The site on this target, a transposase from the Bacteroidota/Chlorobiota group, mixes greasy and charged chemistry. Its largely helical surface sets leucines, isoleucines and tyrosines beside glutamate, lysine and arginine, so a binder must cover nonpolar surface without stranding a charge. All structures and binding effects described here are computed, not measured.

Target sequence: MAKVKRTWSIDEKVAILLDIEKIGIVEGCRKHGIYSTTYYDWLKKYRSEGESGLKPNYRKKTDKDMKKLQVENDRLKRLLAEKELELGIKDELLKKKMQQWKNAKQ

Starting nanobody (VHH): QVQLQESGGGLVQAGGSLKLSCTASGLTYRIQAMGWFRQIARKKREFVASIGELSGKTNYLDSVKGRFIISRDDAKNTLYLQMNSLKPEDTAVYYCAALEDGPGRFDPENYDYWGQGTQVTVSS

Structure prediction before any mutation:
Amino acid sequence: MAKVKRTWSIDEKVAILLDIEKIGIVEGCRKHGIYSTTYYDWLKKYRSEGESGLKPNYRKKTDKDMKKLQVENDRLKRLLAEKELELGIKDELLKKKMQQWKNAKQ
Amino acid sequence: QVQLQESGGGLVQAGGSLKLSCTASGLTYRIQAMGWFRQIARKKREFVASIGELSGKTNYLDSVKGRFIISRDDAKNTLYLQMNSLKPEDTAVYYCAALEDGPGRFDPENYDYWGQGTQVTVSS
Repeated sequence: MAKVKRTWSIDEKVAILLDIEKIGIVEGCRKHGIYSTTYYDWLKKYRSEGESGLKPNYRKKTDKDMKKLQVENDRLKRLLAEKELELGIKDELLKKKMQQWKNAKQ
Repeated sequence: QVQLQESGGGLVQAGGSLKLSCTASGLTYRIQAMGWFRQIARKKREFVASIGELSGKTNYLDSVKGRFIISRDDAKNTLYLQMNSLKPEDTAVYYCAALEDGPGRFDPENYDYWGQGTQVTVSS
């Protein structure tokens, strides 16, 4: 049975999701002229991000945001490691200067 | 794997109150509704209450309307049944259930996942 593809507004998608909750997936998908796969896609997005997940041209911002955060986290870890190494070198230089000062006092 | 576990059952005097809890794990985005059913002795399981996962719409068995309140805490993945003004005829094993793919919320045969049950006994 062929389904006609069309553009759905957010309000229409929400109304369809709620109606399917009421009457069941088989009858609801038949009534609204959508495939069950379309219904599950909308449901997943809606449960994850609410109405914003149903916007046209929606992209899963969580995955992209997580990648961006992971890159920044790795960058910060490298910077921290560099600063800890730098502090260690400065601490050793300070210890050398303090020993030299002690030696010069005789 | 969806797992449901009821708690909060026990012995209570007629007119008293009891609150059942059902903790859930492994629920997917596909769960349509959750509900409570009860089984008296060896009779068929009887619908008590349900709540829609998206709408929050509640439905009740007529004999418990006004006395029982179903609710859900999404943060804790917990379903509740507040039972007030309990009567001896409410004595039963109460089951928590979840509906994933089914035509309706009132028929126990449509529910895909079930807890083990918790005994509620109301003494006269």

Numbering is sequential along each chain and follows no antibody scheme. Each variant is built on, and compared with, the best design so far, called the template. Initially, binder CDR1 lies against target Tyr40, Leu43, Lys44 and Arg47, CDR2 meets Leu17, Glu21, Leu43, Tyr46 and Arg47, and CDR3 touches Ile25.

The Y29S/I31V variant is predicted to perform worse than the template, which is retained. Binder Tyr29 rests against target Tyr40, Leu43, Lys44 and Arg47, and the backbones of Tyr29 and Ile31 both hydrogen-bond to Arg47. The variant has no reliable placement. Serine probably covers too little of this patch, although valine may contribute.

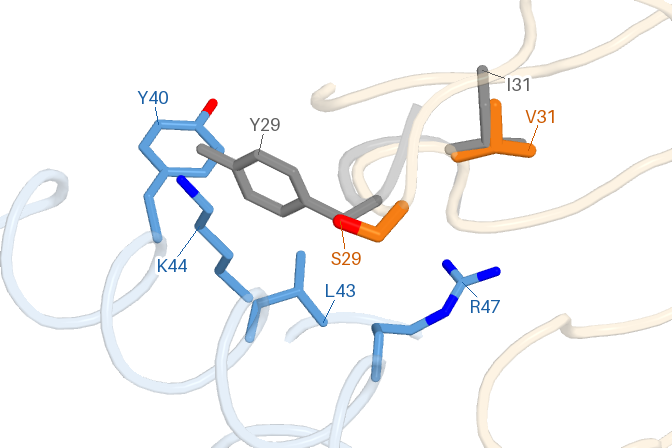
Y29S/I31V on the template's pose near target Tyr40, Leu43, Lys44 and Arg47, with old side chains gray, new ones orange and target residues blue. Here and below, any dashes link polar atoms that lie close in one sampled model; only those that persist from model to model count as bonds in the text.

T28L/L54I is predicted to enhance affinity and becomes the template. Binder position 28 only grazes target Arg47 as either residue. In CDR2, Ile54 keeps leucine's contacts with target Leu17, Leu43 and Tyr46 and its backbone hydrogen bond to Glu21, while trading Arg47 for Leu18. Its branching may suit this hydrophobic cluster better. Binder Asp101 also gains a hydrogen bond to the target's Ile25 backbone, and binder Arg105 a salt bridge to Glu21.

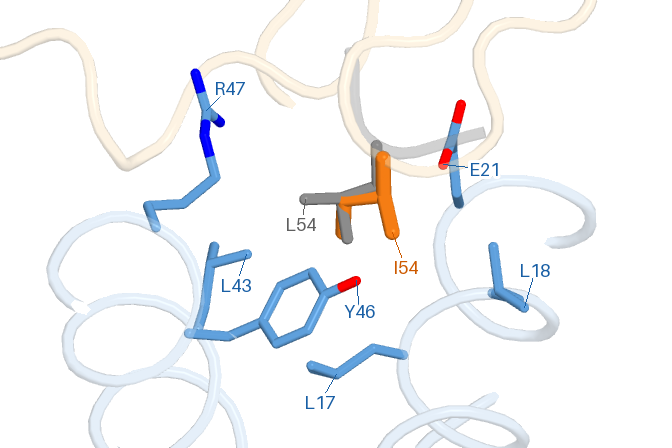
L54I among target Leu17, Leu18, Glu21, Leu43 and Tyr46.

The computed effect of R30P/G102F is strongly detrimental, and the pair is discarded. Binder Arg30 lies against target Tyr40, and binder Gly102 skims Gly24; the variant's position is uncertain. Proline could distort CDR1, or phenylalanine could crowd CDR3.

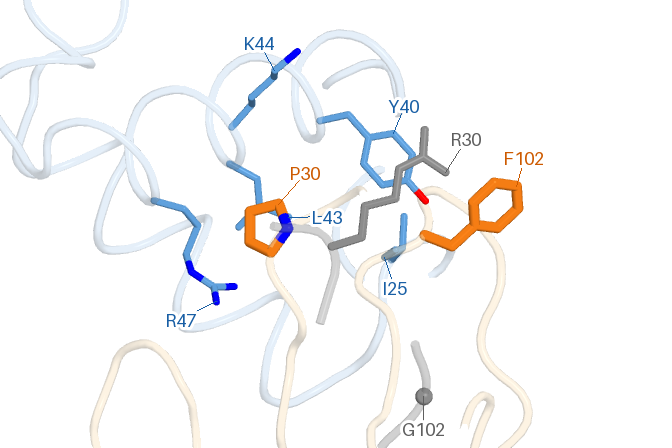
R30P/G102F on the template's pose near target Ile25, Tyr40 and Arg47.

I54K/R105Y performs far worse than the template in the prediction, with no dependable binding mode. Lysine would put a charge among the target leucines that binder Ile54 covers, while tyrosine at binder position 105 cannot form the salt bridge to Glu21. Either could be costly.

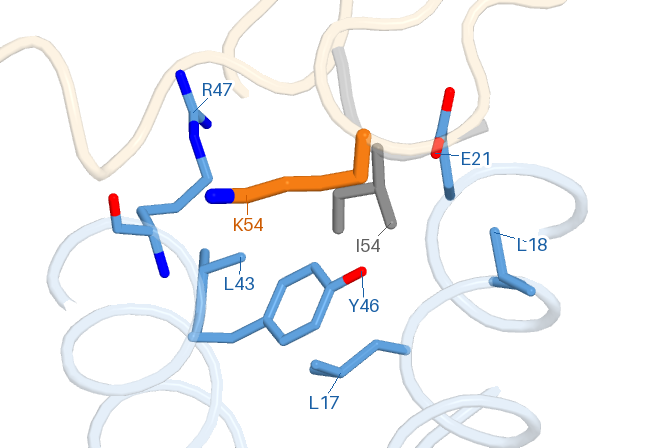
I54K on the template's pose among target Leu17, Leu18, Leu43 and Tyr46.

Y29W/E53M is classed as affinity-enhancing by the model and is carried forward. Binder Tyr29 no longer contacts target Tyr40 in the template; the larger Trp29 reaches it while keeping Leu43, Lys44 and Arg47. Binder Met53 replaces glutamate's salt bridge to Arg47 with packing against that residue, and preserves the backbone hydrogen bond to Glu21. Broader nonpolar contact plausibly explains the gain, though the two contributions cannot be separated.

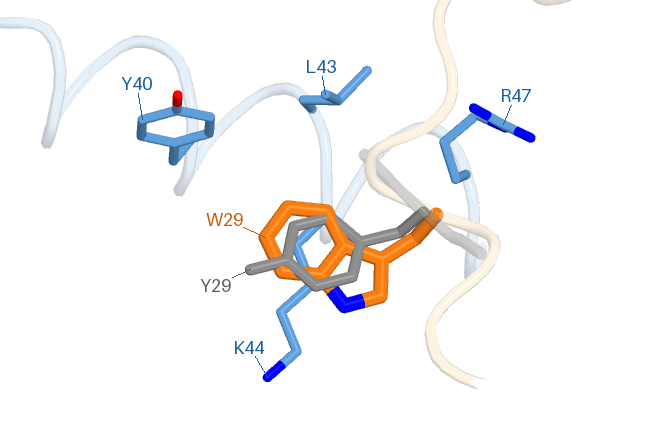
Y29W against target Tyr40, Leu43, Lys44 and Arg47.

G52D/P103V has a strongly unfavorable predicted effect and is not kept. Binder Gly52 sits at the edge of target Glu21, and binder Pro103 rests on Ile23. No convincing complex emerges, perhaps because aspartate repels Glu21 or because CDR3 loses proline's rigidity.

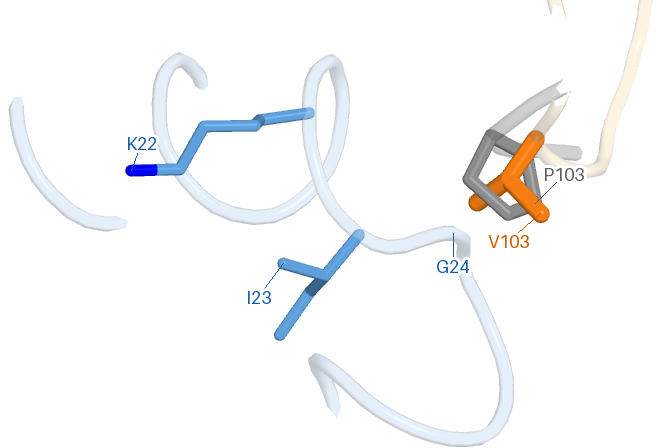
P103V on the template's pose beside target Lys22, Ile23 and Gly24.

G52L/I54V is predicted to fare far worse than the template and cannot be placed with confidence. Leucine adds bulk to the binder beside target Glu21, while valine shortens the side chain that reaches Leu17, Leu18, Leu43 and Tyr46. Crowding and underfilling are both possible.

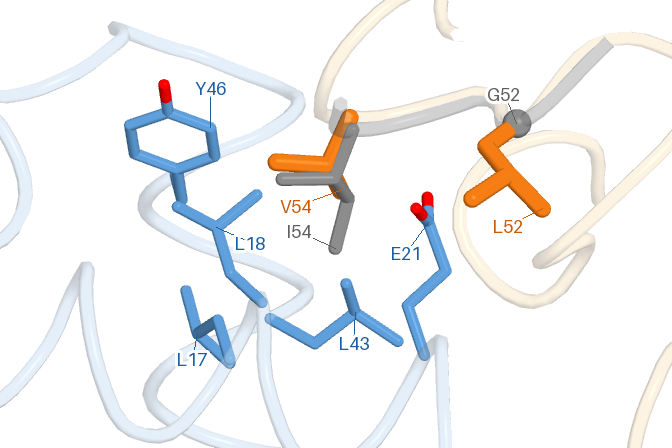
G52L/I54V on the template's pose near target Leu17, Leu18, Glu21 and Tyr46.

W29R/S55Y sharply reduces predicted affinity, leaving the template unchanged and the variant's contacts unresolved. Arginine replaces the binder's indole with a positive charge near target Lys44 and Arg47. Binder Ser55 hydrogen-bonds to Glu21 through both backbone and side chain, a geometry tyrosine is unlikely to reproduce.

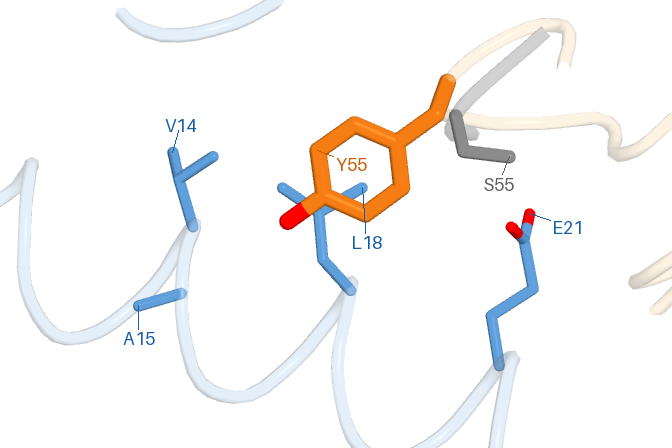
S55Y on the template's pose near target Val14, Leu18 and Glu21.

The modelled effect of S55H/P103L is severely detrimental, and no settled pose results. Histidine can donate a hydrogen bond, but may be too large to replace binder Ser55 against target Glu21. Leucine also removes the proline ring that meets target Ile23. Neither substitution is kept.

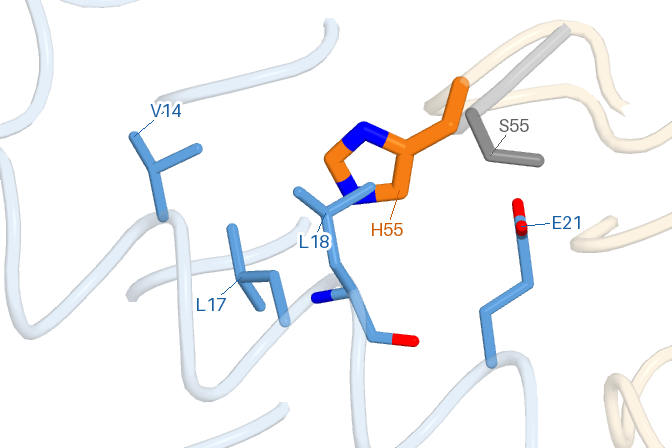
S55H on the template's pose near target Leu17, Leu18 and Glu21.

I31R/G52S is expected to perform far worse than the template, and its orientation is undetermined. Binder Ile31 accepts a backbone hydrogen bond from target Arg47, which a neighboring arginine might repel. The previous light contact of binder Gly52 with Glu21 says little about serine's role.

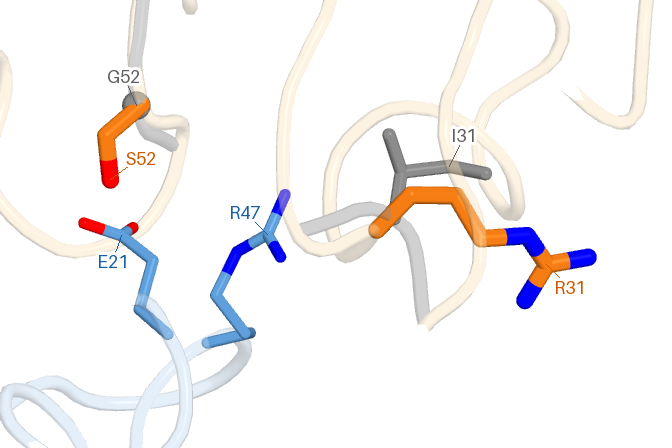
I31R/G52S on the template's pose near target Glu21 and Arg47.

I54V/D101N registers as strongly affinity-reducing in the prediction and is set aside without a credible pose. Valine again shortens the binder's reach into the leucine cluster. Asparagine neutralizes binder Asp101, which lies against target Ile25 and hydrogen-bonds to its backbone. The recurrence of I54V suggests that the missing carbon matters, without proving it.

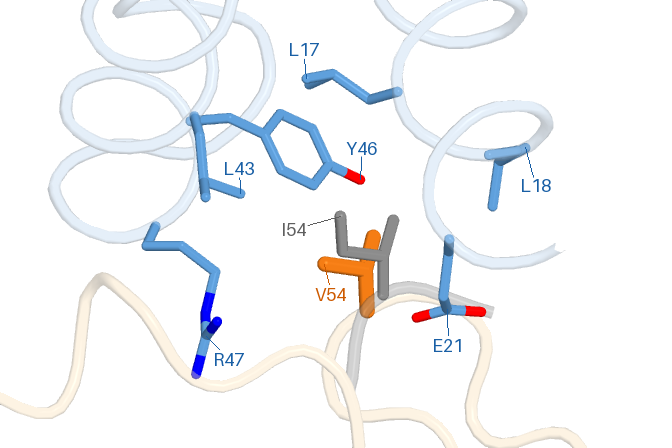
I54V on the template's pose among target Leu17, Leu18, Leu43 and Tyr46.

The predicted effect of Q32S/G52P is favorable, and this variant becomes the template. Binder Ser32 gives up glutamine's hydrogen bond to target Tyr39 and most of its contact with Glu21, while binder Pro52 now presses against Glu21. The Ile54 contact with Leu43 and the Arg105 salt bridge also disappear, so the contacts alone do not explain the gain. Proline may hold CDR2 in a shape suited to Glu21, which aspartate, leucine and serine would not enforce.

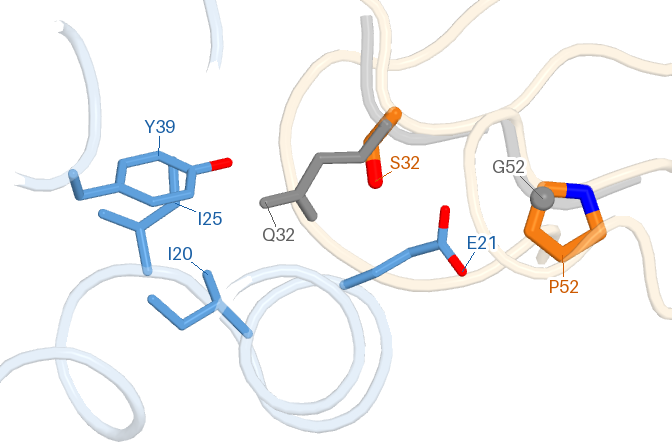
Q32S/G52P near target Ile20, Glu21, Ile25 and Tyr39.

R30Y/I31D/I54R performs far worse than the template by computation and lacks a trustworthy placement. Binder Arg30 only brushes target Tyr40 and Leu43 at this stage. The other substitutions charge two hydrophobic binder positions: 31, beside Arg47, and 54, against Leu17, Leu18, Glu21 and Tyr46. Burying arginine there is a plausible penalty, despite the nearby glutamate.

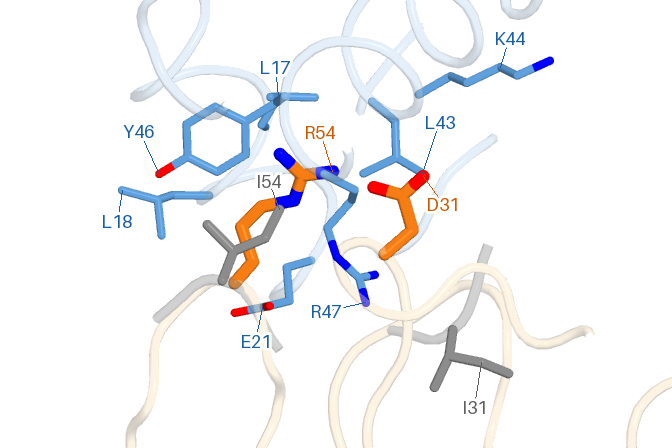
I31D/I54R on the template's pose near target Leu17, Glu21, Tyr46 and Arg47.

W29M/R30V/G102R is predicted to reduce affinity greatly and is dropped. Methionine lacks the flat face that binder Trp29 spreads across target Tyr40, Leu43, Lys44 and Arg47. Binder Arg30 and Gly102, the latter now near Glu21, make only marginal contacts. Without a firm pose, the cause remains open.

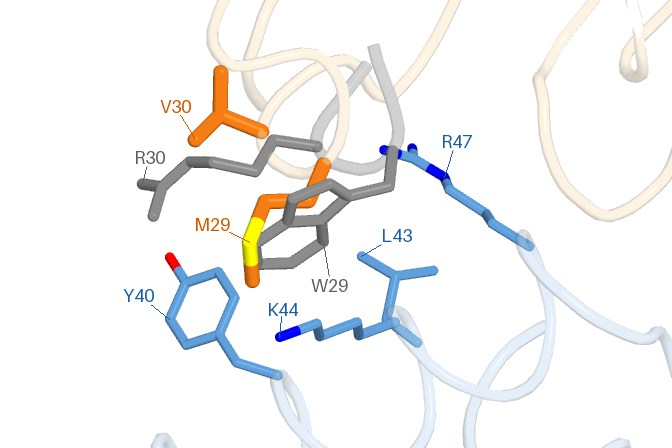
W29M/R30V near target Tyr40, Leu43, Lys44 and Arg47.

R30S/I31Y/P52S has a heavily detrimental computed effect, with no well-defined complex. Within the binder, it shortens the peripheral Arg30, places a bulky ring beside the backbone bond to target Arg47, and removes the proline lying on Glu21. Loop shape may suffer in either CDR, and the template stands.

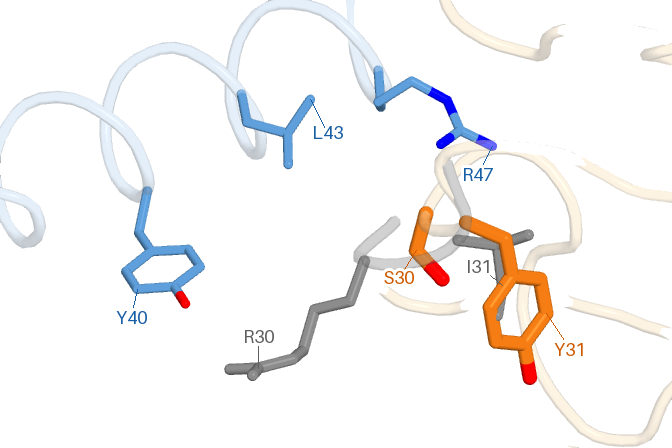
R30S/I31Y on the template's pose near target Tyr40, Leu43 and Arg47.

I31E/S32L is modelled as performing far worse than the template and yields no reliable geometry. Glutamate might be expected to pair with target Arg47, but binder Ile31 engages that residue through its backbone, so the side chain may serve to support the loop. Leucine could also crowd Glu21, which binder Ser32 scarcely reaches.

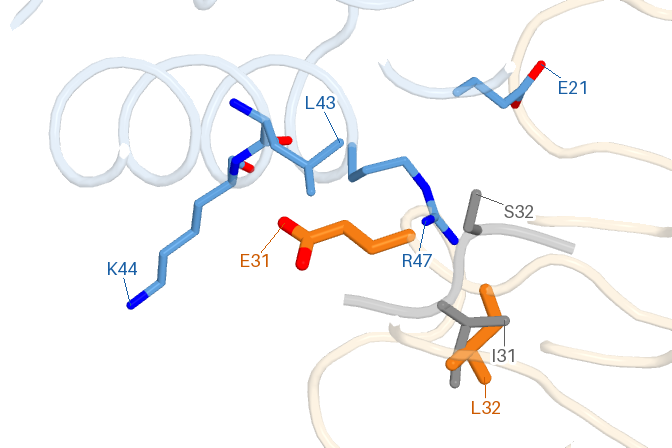
I31E/S32L on the template's pose near target Glu21 and Arg47.

I31L/L99A/N110S is predicted to be affinity-enhancing and is adopted. Binder Leu31 keeps the backbone hydrogen bond to target Arg47, while CDR3 positions 99 and 110 make no persistent target contact before or after. These contacts do not account for the improvement, which may arise within the nanobody's loops.

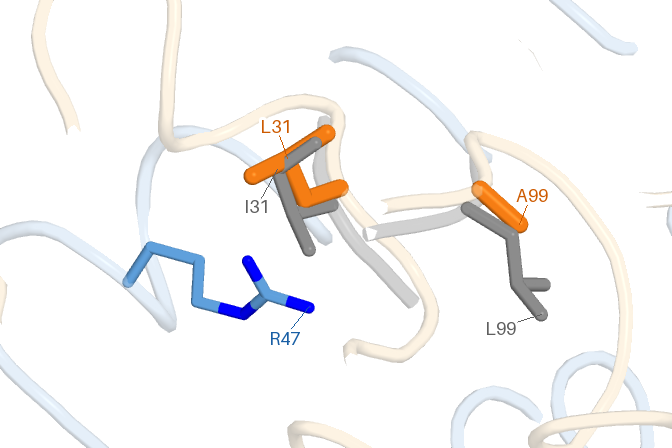
I31L/L99A with target Arg47.

This variant is the best overall. It carries T28L/Y29W/I31L/Q32S/G52P/E53M/L54I/L99A/N110S, has a confidently modelled interface, and is predicted to bind far better than the starting design.

Final nanobody: QVQLQESGGGLVQAGGSLKLSCTASGLLWRLSAMGWFRQIARKKREFVASIPMISGKTNYLDSVKGRFIISRDDAKNTLYLQMNSLKPEDTAVYYCAAAEDGPGRFDPESYDYWGQGTQVTVSS

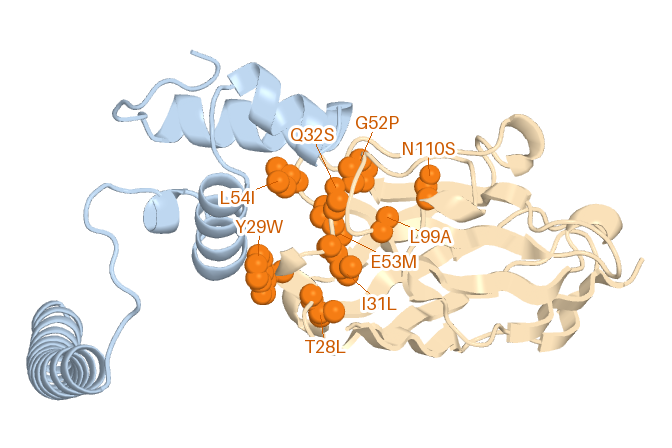
The final complex, with the target pale blue, the binder pale orange and side chains that differ from the start as orange spheres.

The predictions favor a binder that engages two nonpolar patches and hydrogen-bonds to the charged residues beside them. A large aromatic at binder position 29 covers target Tyr40, Leu43, Lys44 and Arg47, while isoleucine at 54 meets Leu17, Leu18 and Tyr46. Target Arg47 is held by the backbones of binder residues 29 and 31, the latter preferably leucine or isoleucine, and by packing from Met53. Target Glu21 takes hydrogen bonds from the backbone of binder residues 53 to 55 and the small Ser55 hydroxyl, with Pro52 alongside. At the margins, binder Arg30 meets Tyr40, Asp101 meets Ile25 and Pro103 meets Lys22.

The predictions disfavor charged residues at binder positions 29, 31 and 54, smaller side chains at 29 and 54, bulk at 55 and 102, and replacement of Arg30 or Pro103. Every variant combines substitutions, so these single-position preferences remain inferences.